The starting design was a nanobody directed at bacterial ribosome-binding factor A. Every structure and every effect on binding described here came from computation rather than experiment.

Target sequence: MVTGGGKRATRVAELLREQIALILLHKSHDPRLKGLTVTGVEMSPDLKQARVFYLLREGADGEQVRTALKKALGFIKQELAREHLLRVMPEFFFLPDTGLDKAARLEELLHSLEVPESEKEPKG

Starting nanobody: QVQLQESGGGLVQAGGSLRLSCAASRSSEKILVTNWYRQPPGMQRELVATITRRGRTEYADSVKGRFTISRDRARNTVYLQMNSLKPEDTGVYYCNAFAAKSGERIVVEYWGQGTQVTVSS

Computed backbone of the complex, before any changes:
Amino acid sequence: MVTGGGKRATRVAELLREQIALILLHKSHDPRLKGLTVTGVEMSPDLKQARVFYLLREGADGEQVRTALKKALGFIKQELAREHLLRVMPEFFFLPDTGLDKAARLEELLHSLEVPESEKEPKG
Amino acid sequence: QVQLQESGGGLVQAGGSLRLSCAASRSSEKILVTNWYRQPPGMQRELVATITRRGRTEYADSVKGRFTISRDRARNTVYLQMNSLKPEDTGVYYCNAFAAKSGERIVVEYWGQGTQVTVSS
């Protein structure tokens, strides 16, 4: 089976960026996410991962942002499912848009989210 | 939640050295990446150095060879050793971290309050 992974992934990424931004702007009223901007989405070539990049105002409380995004993700998945925009719901990652994002650093960050505790990841 | 506190800033002559520290509180969130930024007077905040959880480091071109980022895991502290300091290194230096709770794919950003570094001619 030949897939247009690059073109399709790009098209799906732009669709998701637009839909997530609209959902957050118009349907989520969580004050902890006030001023949040979705700056981009990257899809993995197999369309199984959606990496959502966001900016939020300086001074936002990280714990509150994390909790709010976790709740918003559930809501976003519901809205996307209702619209039948995706055949398979991808795994979503929310990542701050750092402006630093060389491909290698982004991959290191994503890898760290998947690796269980080991000698390289000390226990606090 | 993660709390970051910088220390080690001050006034130093050009050519001198300073070591900045960023102490992180213990938290249910894991620190995945720690960054040092600086904000020169009247300018935008800029990235200076990065250290990842696995120990990979990166530096801005303007500081390569002069600055070294390192980590003491036992003290939960990240350092920025700054050598051969120049007046253009003057600014407020901020510690910044990306953290996530185990089992979640939501990364959030934390900032320290900053420490002033002034390099005189």
């Amino acid at each position: 089976m030949v897939t247009g992974g690059g073109k399709r992934a790009t098209r799906v990424a732009e669709l998701l960026r637009e839909q997530i931004a609209l959902i957050l702007l118009h349907k989520s009223h969580d004050p902890r996410l006030k001023g949040l901007t979705v700056t981009g989405v990257e899809m993995s070539p197999d369309l199984k991962q959606a990496r959502v990049f966001y900016l939020l105002r300086e001074g936002a409380d990280g714990e509150q942002v994390r909790t709010a995004l976790k709740k918003a993700l559930g809501f976003i998945k519901q809205e996307l499912a209702r619209e039948h925009l995706l055949r398979v719901m991808p795994e979503f990652f929310f990542l701050p848009d750092t402006g630093l994002d060389k491909a290698a650093r982004l991959e290191e960050l994503l890898h760290s989210l998947e690796v269980p505790e080991s000698e390289k990841e000390p226990k606090g | 939640q993660v709390q970051l506190q910088e220390s080690g800033g001050g006034l130093v002559q050009a050519g001198g050295s300073l070591r900045l520290s960023c102490a992180a509180s213990r938290s249910s969130e894991k620190i995945l990446v720690t960054n040092w930024y600086r904000q020169p007077p009247g300018m935008q905040r800029e990235l200076v150095a990065t250290i990842t959880r696995r120990g990979r480091t990166e530096y801005a071109d303007s500081v390569k060879g002069r600055f070294t980022i390192s980590r003491d895991r036992a003290r939960n502290t990240v350092y920025l050793q700054m050598n051969s300091l120049k007046p253009e290194d003057t600014g407020v230096y901020y510690c910044n971290a990306f953290a996530a709770k185990s089992g979640e794919r939501i990364v959030v950003e934390y900032w320290g309050q900053g420490t002033q570094v002034t390099v005189s001619s």

Residues are numbered sequentially along each chain, not by an antibody scheme. The nanobody's CDR3 lay along a target strand, with binder R105 and V107 forming backbone hydrogen bonds to target F94. The same loop reached the helix carrying target R66 and K70, while CDR1 and CDR2 met a second helix, around target R105, E108 and L109. This design served as the first lead.

## Variant 1: R53->N

The prediction for R53->N was that binding stayed about level. In CDR2, R53 had formed a salt bridge with target E121, whereas asparagine found no lasting partner. That bridge, near the end of the target chain, apparently contributed little. The lead was unchanged.

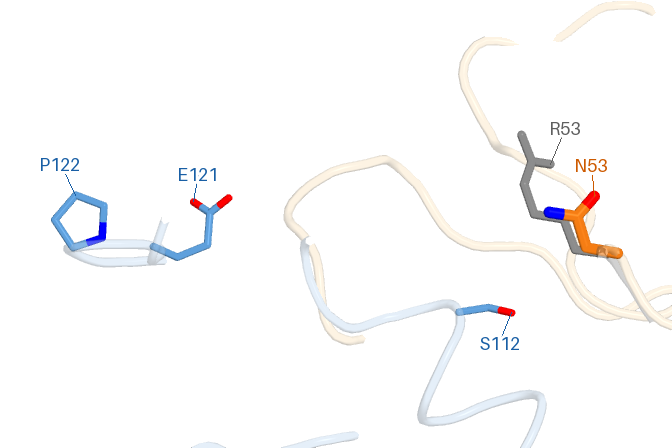
R53->N near target S112, E121 and P122, with the old side chain gray, the new one orange and target residues blue. Dashes in these pictures mark polar contacts in a single prediction; some don't hold up in repeat predictions, and the text doesn't count them.

## Variant 2: E29->S and E104->S

Where E29->S and E104->S were made together, predicted affinity fell sharply. E29 in CDR1 had paired with target R66, and E104 in CDR3 with both R66 and K70. Removing both acids may have left this basic patch without a countercharge, but the variant could not be placed reliably and neither mutation was tested alone. It was discarded.

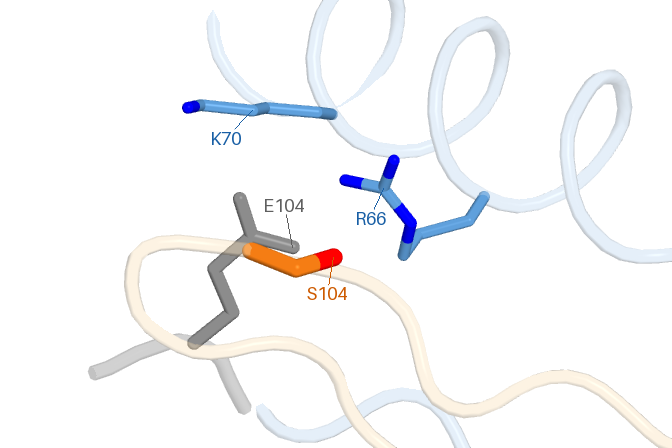
E104->S laid onto the earlier design's pose, with target R66 and K70.

## Variant 3: E109->P

Predicted affinity for the E109->P variant went up. The CDR3 glutamate had rested against target P96, and the proline packed against target L56. A nonpolar ring plausibly suits this hydrophobic surface, and proline may also stiffen the loop. Elsewhere, binder E58 gained a salt bridge to target R105, though it also neared the like-charged target D101. This variant became the current lead.

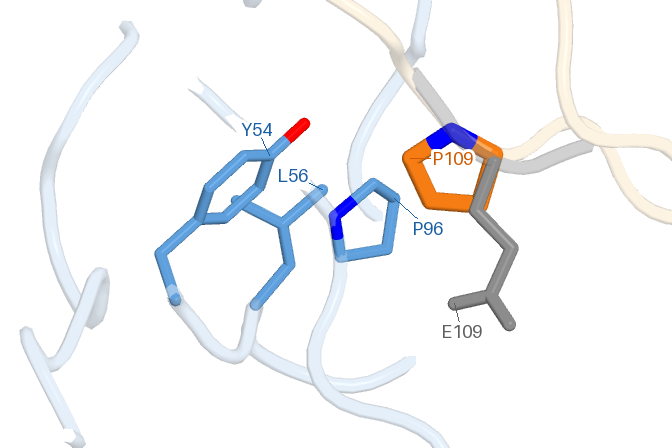
E109->P with target Y54, L56 and P96.

## Variant 4: T57->I and F98->E

The binder bearing T57->I and F98->E was predicted to engage the target more tightly than the current lead did. Position 57 in CDR2 made no persistent contact before or after. In CDR3, F98 had packed against target P96 and T98. Glutamate kept the P96 contact, hydrogen-bonded to T98 and formed a salt bridge with target R105, while binder E58 lost its own bridge to that arginine. The new polar contacts offer a likely explanation, although the pair was not separated here. Both mutations were carried forward.

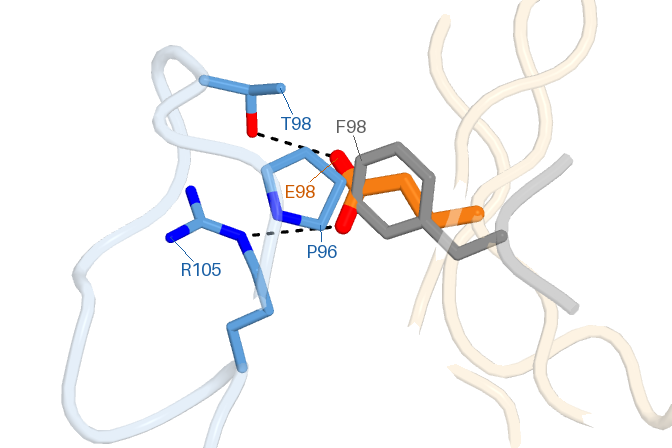
F98->E with target P96, T98 and R105.

## Variant 5: R105->Q and P109->E

For R105->Q with P109->E, the computed verdict was little change in binding. Glutamine replaced the binder arginine's salt bridge to target E91 with a hydrogen bond, and kept both the packing on target F93 and the backbone bond to F94. Restoring E109 gave up the contact with target L56. Since proline had helped earlier, the two changes may have offset each other, but the contacts did not settle this. The current lead stayed.

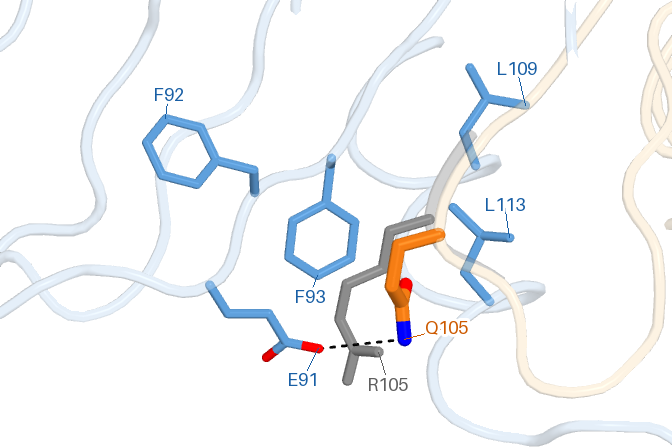
R105->Q with target E91, F92, F93, L109 and L113.

## Variant 6: E104->N and R105->N

With E104->N and R105->N in place, modelled affinity was roughly preserved. N104 lost the salt bridge to target K70 and only brushed the surface. N105 hydrogen-bonded to target E91 and the F92 backbone, while still lying against F93 and pairing with F94. Binder P109 and W111 also gained backbone bonds to target G62 and D61, which may have compensated. Neither charge seemed indispensable, but neither mutation was kept.

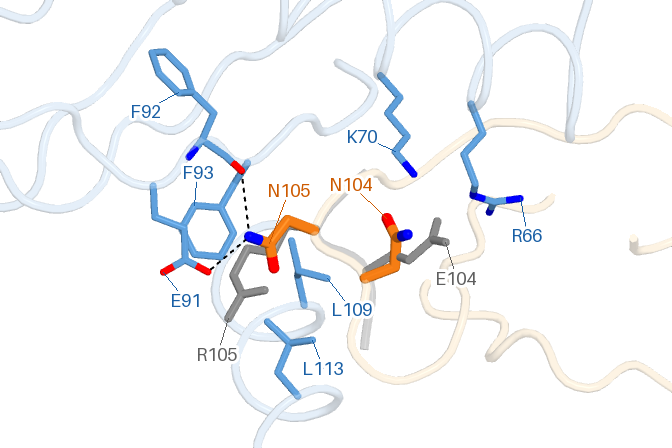
E104->N and R105->N with target R66, K70, E91, F93 and neighbors.

## Variant 7: I106->G

Predicted affinity for the I106->G variant dropped steeply. The CDR3 isoleucine had nestled among target L69, F94 and the long side chains of R66 and K70, where helix meets strand. The glycine variant had no dependable pose. Glycine would leave that space empty and loosen the backbone, so this single mutation pointed to I106 as a hydrophobic anchor. The isoleucine stayed.

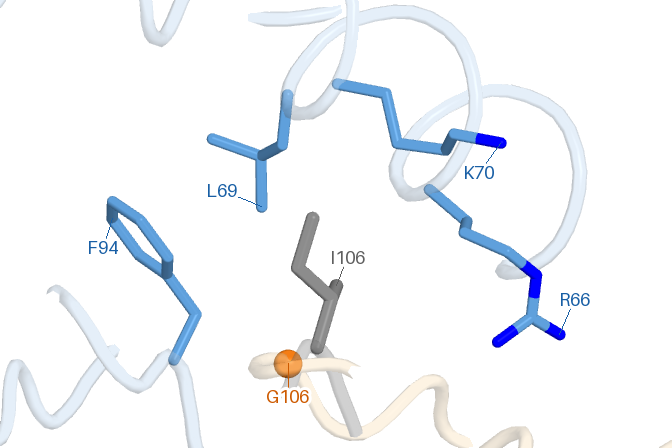
I106->G laid onto the earlier design's pose, with target R66, L69, K70 and F94.

## Variant 8: R26->V and T52->D

The binder bearing R26->V and T52->D was expected to hold the target about as tightly as the current lead did. Position 26 in CDR1 had no regular partner in either form. In CDR2, aspartate exchanged threonine's hydrogen bond to target E108 for a close approach of like charges, and binder L32 and R54 also lost contacts with E108. These changes looked unfavorable, so the contacts did not explain the level result. The pair was set aside.

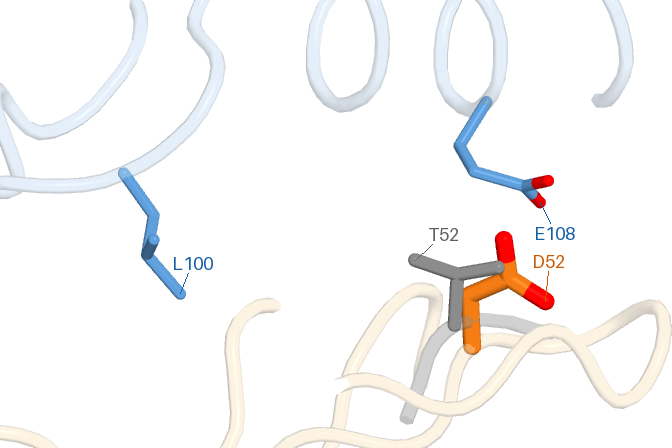
T52->D with target L100 and E108.

## Variant 9: A99->R and S102->Y

The prediction for A99->R with S102->Y was far weaker binding. These small CDR3 residues had only grazed target R66 and K120, respectively, and the variant yielded no trustworthy pose. Arginine might have been repelled by R66, or either bulky side chain might have distorted the loop. The current lead was retained.

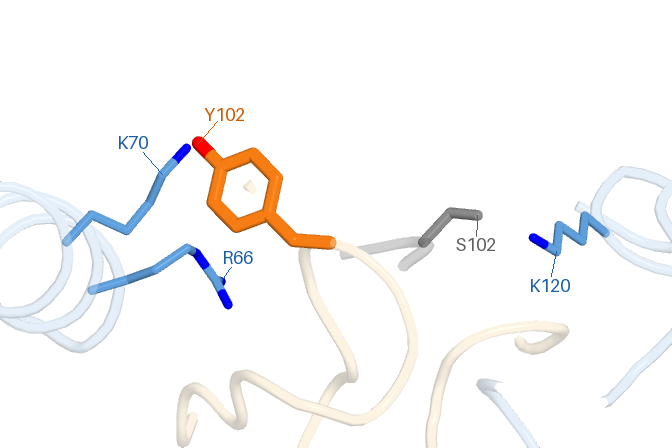
S102->Y laid onto the earlier design's pose, with target R66, K70 and K120.

## Variant 10: S102->R and Y110->L

Where S102->R and Y110->L were combined, computed affinity fell a long way. Binder Y110 had packed against target G62 and hydrogen-bonded to E63 and R66, bonds that a leucine side chain cannot make. Arginine at 102 would add bulk and positive charge near target K120. With no reliable pose, either mutation could have been responsible, and both were dropped.

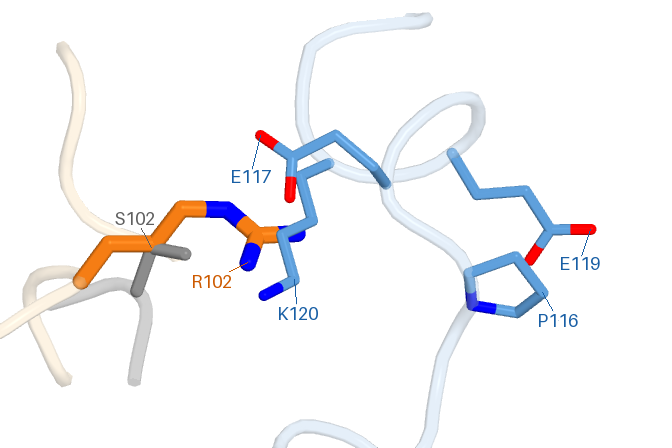
S102->R laid onto the earlier design's pose, with target P116, E117, E119 and K120.

## Variant 11: R53->G and I106->G

Predicted affinity for the variant with R53->G and I106->G went down sharply. The nanobody adopted a different pose, in which G106 had left the site between helix and strand and merely skimmed target L106. Binder R53 had made only a faint contact with target E108. Since I106->G alone had already caused a large drop, it was probably sufficient here too. The lead did not change.

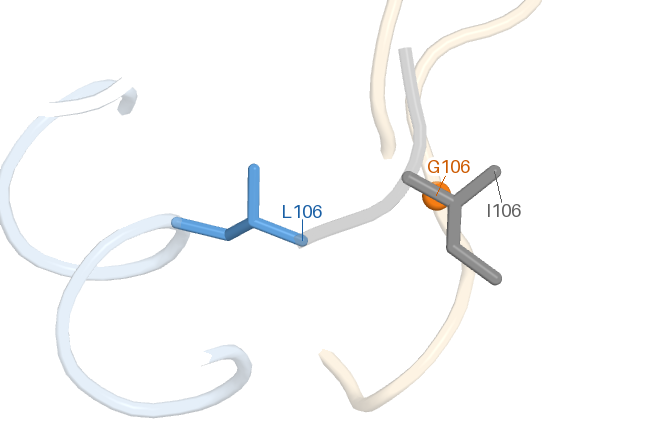
I106->G, with the old binder laid onto the new pose, near target L106.

## Variant 12: E58->S and R105->K

The binder bearing E58->S and R105->K was modelled as engaging the target more tightly than the current lead did. Lysine lost the salt bridge to target E91 but kept the packing on F93 and L113 and the backbone bond to F94. Position 58 in CDR2 only brushed target L100 in either form. Elsewhere, binder Y37 gained a hydrogen bond to the target T98 backbone, and binder R53 paired with target E121. Removing an acid near target D101 may have helped, but the local contacts gave no clear reason for the gain. Both mutations entered the current lead.

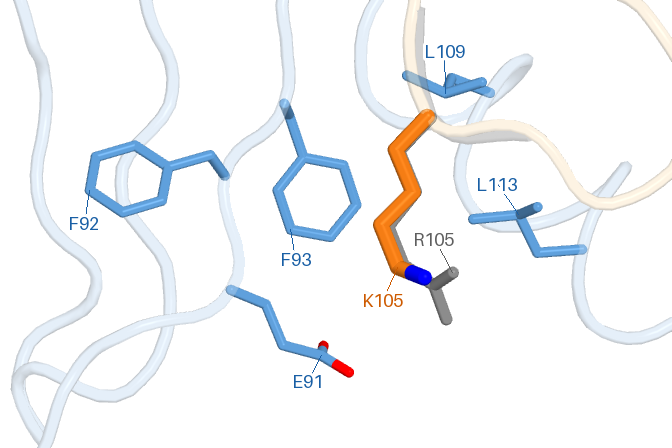
R105->K with target E91, F92, F93, L109 and L113.

## Variant 13: E98->M

For E98->M, the computed verdict was weaker binding. Methionine packed against target P96, T98 and L109, but gave up the hydrogen bond to T98 and the salt bridge to target R105. Binder R56 also lost its bridge to target D101. Together with the earlier replacement of phenylalanine, this suggested that the site prefers an acid to a hydrophobic side chain. E98 was kept.

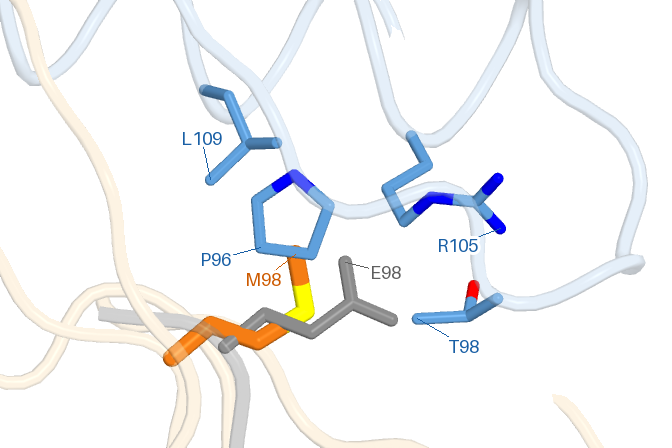
E98->M with target P96, T98, R105 and L109.

## Variant 14: N35->D

Where N35->D was made, predicted affinity held about steady. The CDR1 asparagine had scarcely reached target T98, whereas aspartate formed a salt bridge with target R105. Binder E98 already paired with that arginine in the current lead, so a second acid may have had little to add. The mutation was not adopted.

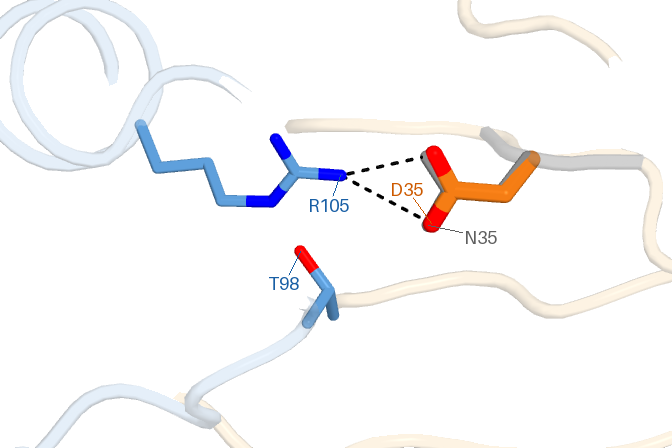
N35->D with target T98 and R105.

## Variant 15: N35->H

Predicted affinity for the N35->H variant stayed much the same. Histidine made only glancing contact with target T98 and L100. Binder Y37 lost its hydrogen bond to T98, and binder R54 its salt bridge to target E108, at no evident cost. Position 35 thus appeared tolerant, and the asparagine remained.

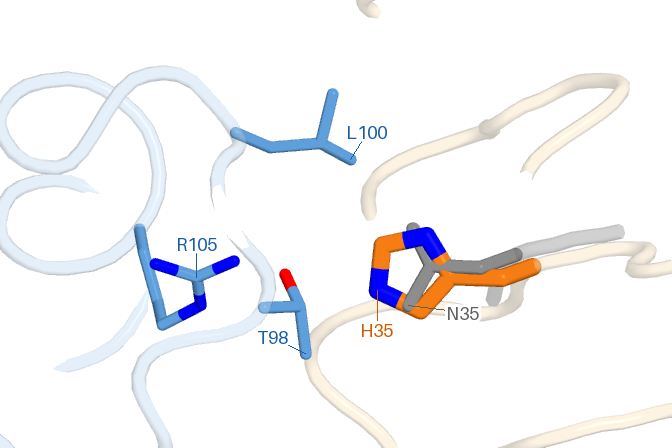
N35->H with target T98, L100 and R105.

## The final design and the target's preferences

The best design was variant 12, which carried T57->I, E58->S, F98->E, R105->K and E109->P. Its interface was modelled with confidence, and it was predicted to bind far better than the starting design.

Final nanobody: QVQLQESGGGLVQAGGSLRLSCAASRSSEKILVTNWYRQPPGMQRELVATITRRGRISYADSVKGRFTISRDRARNTVYLQMNSLKPEDTGVYYCNAEAAKSGEKIVVPYWGQGTQVTVSS

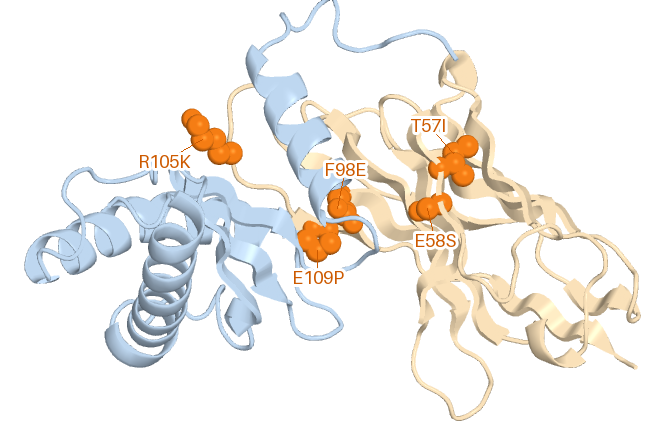
The final complex, with the target pale blue, the binder pale orange and side chains that differ from the start as orange spheres.

The predictions favor a CDR3 that pairs its backbone with target F94 and fills the space beside target L69 with a hydrophobic side chain, here I106. They also favor an acid at binder position 98, facing target T98 and R105, and proline at 109, against target L56 and P96. Binder position 105 accepted several polar side chains, all of which kept the backbone pairing and the packing on target F93. Positions 35, 52 and 53 also had some latitude.

The clearest things to avoid are glycine at 106 and a hydrophobic replacement for E98. On less certain evidence from paired mutations, the predictions also favor keeping some negative charge facing target R66 and K70, small residues at binder positions 99 and 102, and the hydrogen-bonding tyrosine at 110.